The target was a PEP-CTERM protein-sorting domain-containing protein from an unclassified Phenylobacterium.

Target sequence: MKRFAFAAAAVATLAFGGAANAATNLVLNGSFEEAPLGFAWTYSGSGADVPAHQAVIIPYNSTAAYPGGAFGEPIPPDNSSSPSPDAVGDNAAYFVADNSTETLSQMVWLDPGIYTIGFSVYVPLNGFNNSGDASFTATVAGQAFTTFNVDGSTPQQWVHYGSIANITVGDWYETSFTYKSGAAPAGDFLVDRVYIVAGNAIPEPGTWALMILGFGGAGAALRRSRRLGVATA

Starting minibinder sequence: SYEGLTKEEREELEEEEAREARRAQRKEVRELLKAGIAKLKVEIAELKKSGEPGAPEKLADAQPKLSMAQSLLAFVKAALAQ

Computed backbone of the complex, before any changes:
Amino acid sequence: MKRFAFAAAAVATLAFGGAANAATNLVLNGSFEEAPLGFAWTYSGSGADVPAHQAVIIPYNSTAAYPGGAFGEPIPPDNSSSPSPDAVGDNAAYFVADNSTETLSQMVWLDPGIYTIGFSVYVPLNGFNNSGDASFTATVAGQAFTTFNVDGSTPQQWVHYGSIANITVGDWYETSFTYKSGAAPAGDFLVDRVYIVAGNAIPEPGTWALMILGFGGAGAALRRSRRLGVATA
Amino acid sequence: SYEGLTKEEREELEEEEAREARRAQRKEVRELLKAGIAKLKVEIAELKKSGEPGAPEKLADAQPKLSMAQSLLAFVKAALAQ
């Protein structure tokens, strides 16, 4: 009845070829390593604290005040689990303005296909301890993510948010981050490693239904259960 | 072999590899931008000739996209020239 699963391990070796097709991040300056912040990103901002505390790039582990850091709080490098091909680098984008709305955006041309998309977010302790509300809304490859609020966030931790985008029409797609703060003092957000990568695990039966040569009984200890080999992420 | 390399030599090699990866990314994005710009120019030209209702609104949407795309292509070309 279910004794036919023993051939699945031979199929897994073909899947390695997909990972060998080096993924290119289609988001330019996605790790914010190229200054100024406007390299590849369009900035817009309005409100009480723009331009005085507008979004800036800050280095990891800086103990400087704005604009060289997060007001004395060192921010560690992004250690979240991210499939971005970009290196972590040395910097992140930092949003801190009170009673303001700010957007970083980049339009990206995408042909039809499946894309792996995402970004990482960090809330400093300062951001978490402030009494003013702040929210952060992300769109990547035209796909909106849930709005993040300081009050609902885990402080002092990089959190990766990822998804799969299915692009059906070749067009320009928005990648944008909108920070919105209420009355002072507002909470803070950092973002790093923004990515759009073509391809990934396509839910196609043919990709998985590999013509298994395990029929030959090569004596290989087939370790490929359908769940165990692909569940590690 | 890497076992014979000093720490400074390893860091230089890793830095060179990072530069090559960024260059490869920029080349691929450049080609995507060129293709998207070409399609957008065709769309804009067709909208300018169209007498259909809604063409002015579509044109107002498409022209800023073209401007942004051309600016981004200029950034990528400049970065590749360095």

Nothing was measured in the laboratory; all structures and outcomes were computed predictions.

## Trial 1: Positions 28 and 69

Glu28Ile + Ala69Ile was predicted to leave binding essentially unchanged, and the starting design remained the running best. On the binder's first helix, Ile28 still touched target Thr24 but lost the glutamate's hydrogen bond to it. On the second helix, Ile69 reached target Trp109 as well as Trp172, which alanine had already contacted. The pose shifted, and binder Arg22 gained a salt bridge with target Glu34. The two substitutions may each have been neutral or may have offset one another.

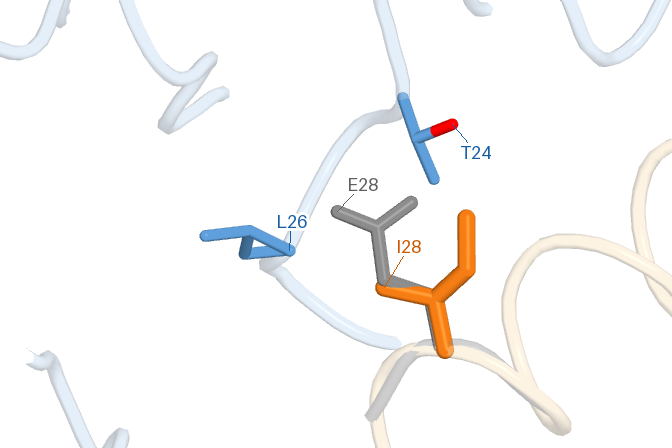
Glu28Ile near target Thr24 and Leu26, with the old binder laid onto the new pose (old side chain gray, new one orange, target residues blue). Here and below, any dashes link polar atoms that lie close in one sampled model; the text follows the consensus of the predictions, so the two can differ.

## Trial 2: Position 25

Gln25Lys was predicted to diminish binding sharply. Gln25, on the first helix, had rested against target Thr24 and hydrogen-bonded to the backbone of Asn25 and Val27. The variant could not be placed reliably on the target. A glutamine amide both donates and accepts hydrogen bonds, whereas lysine only donates, so it probably could not reproduce this arrangement.

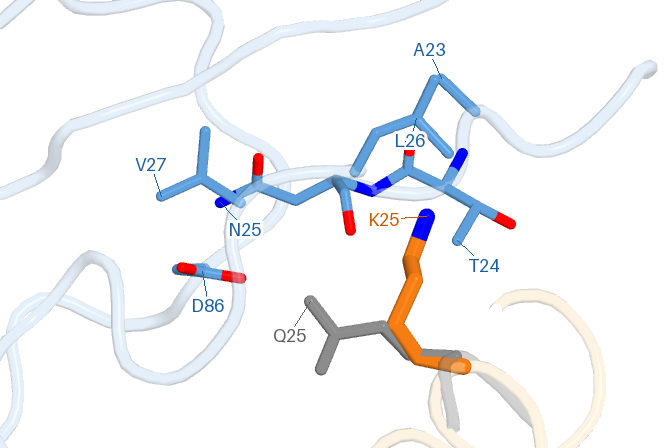
Gln25Lys laid onto the earlier pose, near target Thr24, Asn25 and Val27.

## Trial 3: Position 36

With Gly36Asp, predicted binding was greatly diminished. This first-helix glycine had only grazed target Trp109, and the variant had no dependable pose. The absence of a side chain may have let the helix approach the indole ring, where aspartate would add both bulk and a poorly solvated charge.

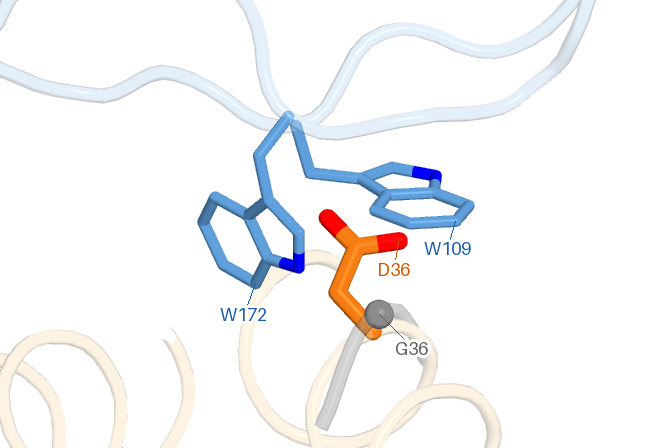
Gly36Asp laid onto the earlier pose, beside target Trp109 and Trp172.

## Trial 4: Positions 25 and 29

Gln25Lys + Val29Gln was predicted to diminish binding severely, leaving the binder's placement uncertain. Besides removing the amide that bonded to the target backbone, it put a polar group where binder Val29 had lain against target Leu26 and Leu28. Because Gln25Lys alone had caused a large loss, the effect of Val29Gln could not be separated.

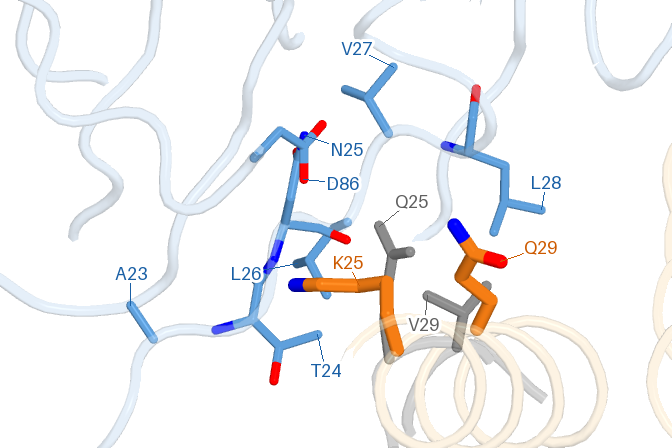
Gln25Lys + Val29Gln laid onto the earlier pose, with target Thr24, Asn25, Leu26, Val27 and Leu28.

## Trial 5: Position 65

For Lys65Tyr, the prediction was greatly diminished binding. From the second helix, Lys65 had formed a salt bridge with target Asp171 and lain against Trp172. No convincing complex emerged with tyrosine, which lacks the positive charge and whose rigid ring may have fitted poorly where the flexible lysine had been.

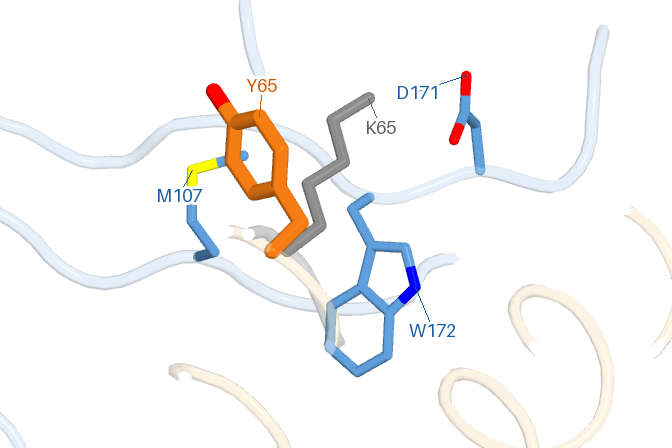
Lys65Tyr laid onto the earlier pose, with target Met107, Asp171 and Trp172.

## Trial 6: Position 37

Ile37Arg was predicted to boost binding, and this variant became the running best. Neither residue at this first-helix position touched the target consistently, so the contacts did not explain the gain. Arginine may simply have suited a solvent-facing site better than a hydrophobic, beta-branched residue.

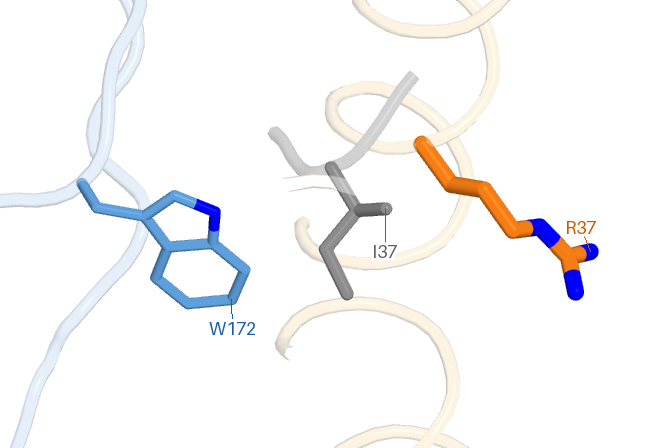
Ile37Arg, shown with target Trp172.

## Trial 7: Position 68

Met68Lys made no appreciable difference to predicted binding and was not retained. Met68, on the second helix, had touched target Met107 and Trp172, whereas lysine made no lasting contact in a shifted pose. The methionine's hydrophobic contacts therefore appeared dispensable in this background.

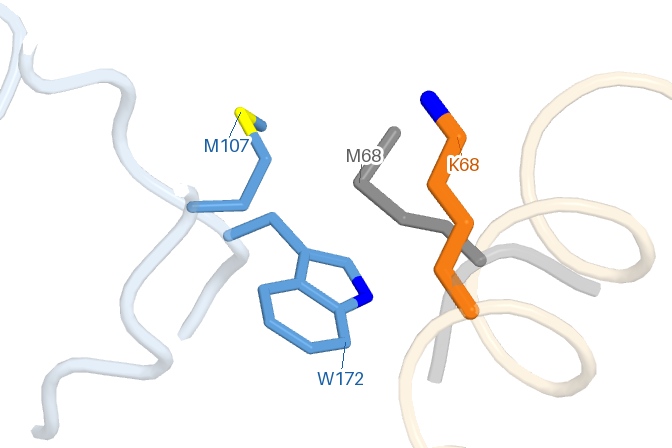
Met68Lys beside target Met107 and Trp172.

## Trial 8: Positions 32 and 40

Together, Leu32Phe + Leu40Val were predicted to diminish binding. Both first-helix leucines had contacted target Trp109, and Leu32 also met target Leu26. After a shift in pose, Phe32 kept only Leu26, while the shorter Val40 merely brushed target Trp172. Lost packing around Trp109 was a plausible cause, although neither substitution could be blamed individually.

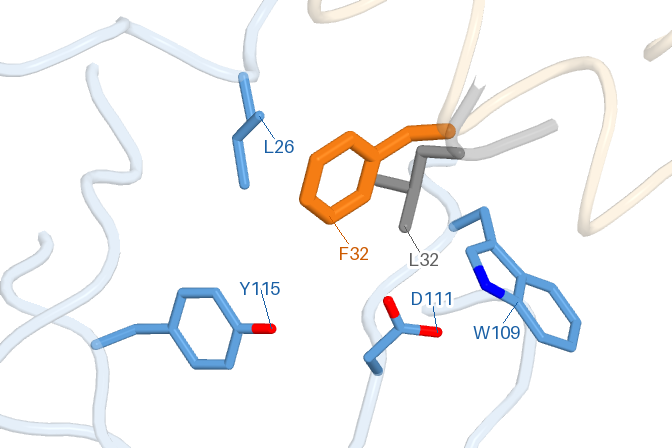
Leu32Phe with target Leu26, Trp109, Asp111 and Tyr115.

## Trial 9: Position 29

Val29Arg was predicted to diminish binding by a wide margin. Valine had sat against target Leu26 and Leu28, and the arginine variant found no reliable position on the target. A long, charged side chain was probably incompatible with this nonpolar patch.

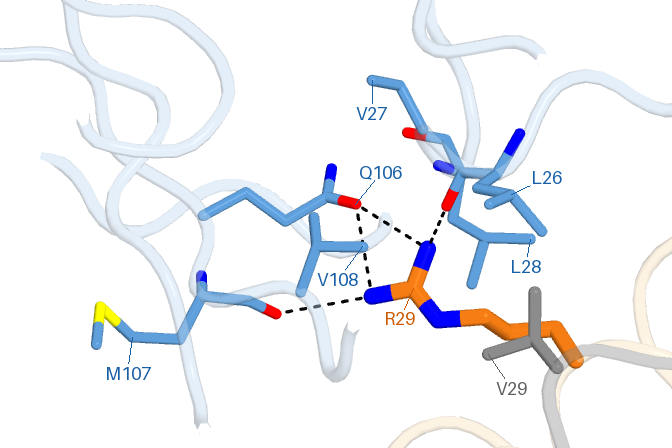
Val29Arg among target residues including Leu26, Leu28 and Met107.

## Trial 10: Position 32

Leu32Lys diminished predicted binding. The pose moved, and lysine preserved the leucine's contact with target Leu26 but not that with Trp109. Phe32 had lost the same contact, suggesting that the site favored leucine's particular shape as well as its hydrophobicity.

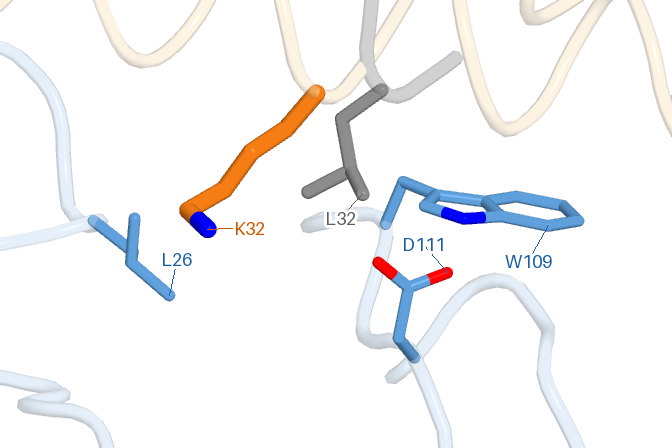
Leu32Lys near target Leu26, Trp109 and Asp111.

## Trial 11: Position 22

Arg22Pro was predicted to diminish binding drastically. Arg22 had lain against target Glu34 and formed a salt bridge with it, whereas the variant yielded no trustworthy pose. Proline removes the charge and also lacks the backbone hydrogen needed within a helix, so distortion of the first helix may have compounded the loss.

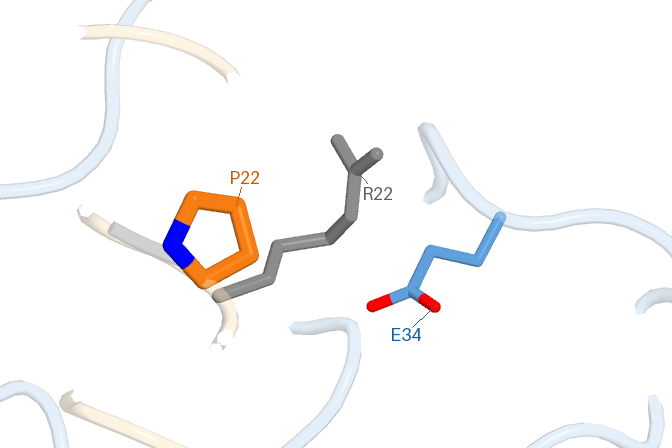
Arg22Pro beside target Glu34.

## Trial 12: Position 75

Phe75Gln boosted predicted binding and joined Ile37Arg in the running best. On the second helix, phenylalanine had leaned on target Phe39 and Ala40. Glutamine maintained contact with Phe39 and added a hydrogen bond to the backbone of Ala40. As the pose shifted, binder Leu72 moved from target Trp172 to Ala40. Loops often leave backbone groups free to pair, which may explain why an amide suited this site.

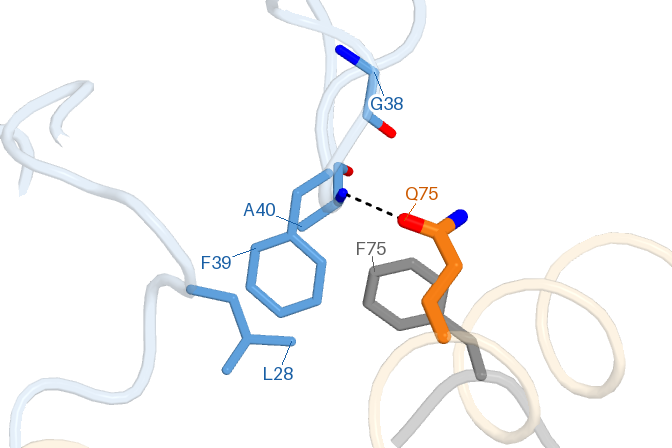
Phe75Gln with target Leu28, Gly38, Phe39 and Ala40.

## Trial 13: Position 69

Ala69Leu was predicted to diminish binding and was set aside. Leucine added target Trp109 to the alanine's contact with Trp172, but binder Lys39 lost contact with Trp109 and binder Leu40 with Trp172. In this background, the larger side chain seemingly gained its packing at the expense of the first helix.

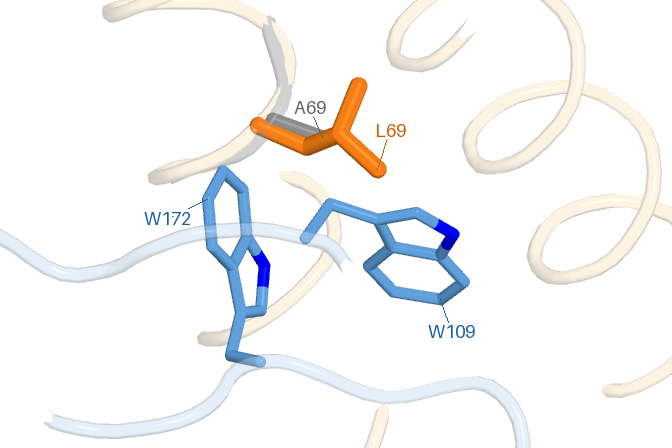
Ala69Leu near target Trp109 and Trp172, with the old binder laid onto the new pose.

## Trial 14: Position 28

On its own, Glu28Ile was predicted to boost binding, and it was carried forward. Isoleucine gave up the hydrogen bond to target Thr24 but stayed against that residue and also reached target Asn21. The added packing may have outweighed an exposed hydrogen bond. The neutral result of trial 1 could have reflected a cost from Ala69Ile, although the backgrounds also differed.

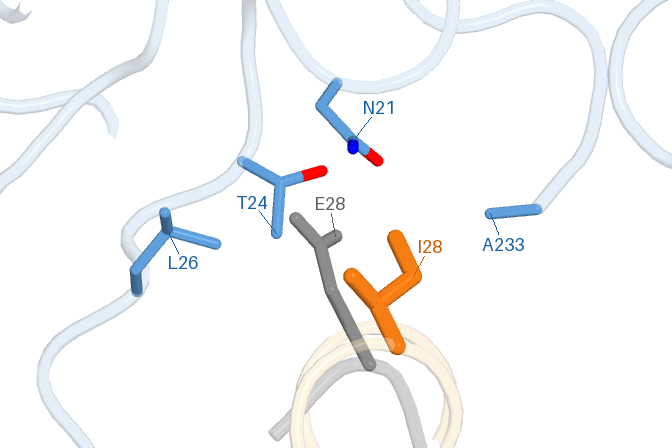
Glu28Ile near target Asn21, Thr24 and Leu26, with the old binder laid onto the new pose.

## Trial 15: Positions 64 and 69

Pro64Tyr + Ala69Leu was predicted to boost binding, and both substitutions entered the running best. Pro64, on the second helix, had made no persistent contact, whereas Tyr64 lay against target Glu174 and hydrogen-bonded to it. Leu69 touched target Met107 in addition to Trp172. In the shifted pose, binder Leu32 gained target Ala7 and Trp172, and binder Lys65 gained Met107. Binder Gln25 and Ile28 both left target Thr24, and Gln25 lost its bond to target Val27.

Since Ala69Leu alone had been unfavorable, the new pose may have accommodated leucine better. Replacing proline may also have steadied the helix, but Pro64Tyr was never tried alone, so the gain could be assigned only to the pair.

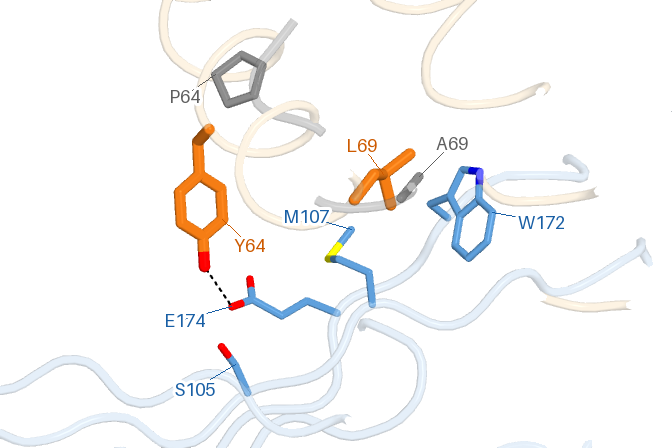
Pro64Tyr + Ala69Leu with target Ser105, Met107, Trp172 and Glu174.

## The best design and the target's preferences

The best design carried Glu28Ile + Ile37Arg + Pro64Tyr + Ala69Leu + Phe75Gln. Its interface was modelled with confidence, and its predicted binding was far better than that of the starting design.

Final sequence: SYEGLTKEEREELEEEEAREARRAQRKIVRELLKAGRAKLKVEIAELKKSGEPGAPEKLADAQYKLSMLQSLLAQVKAALAQ

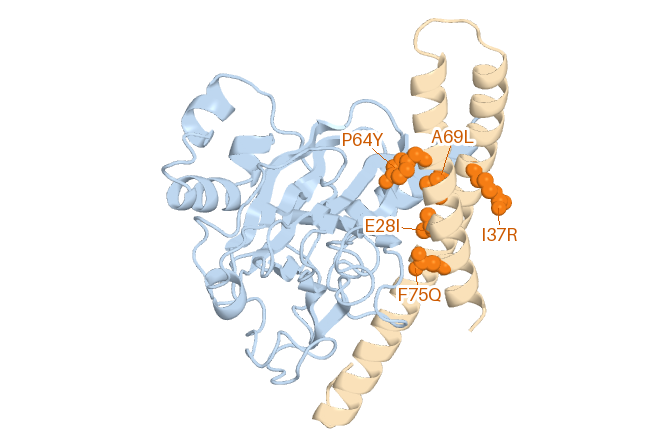
The whole final complex, with the target pale blue, the binder pale orange and side chains that differ from the start as orange spheres.

The predictions favored a binder that combined nonpolar packing around target Leu26, Leu28, Met107, Trp109 and Trp172 with specific polar anchors. On the binder, those anchors were glutamines at 25 and 75, bonding to target loop backbone, arginines at 22 and 26 near target Glu34, and lysine at 65 opposite target Asp171. The nonpolar surface was best served by leucine at 32, glycine at 36 and, at least in the earlier poses, valine at 29. Isoleucine at 28, arginine at 37 and tyrosine at 64 paired with leucine at 69 were also favored, while position 68 tolerated lysine.

The predictions disfavored the charged residues tried at binder positions 25, 29, 32 and 36, proline at 22, tyrosine at 65, and phenylalanine at 32 combined with valine at 40. Extra bulk at 69 was not enough by itself, and its value appeared to depend on how the rest of the binder settled around the target's two tryptophans.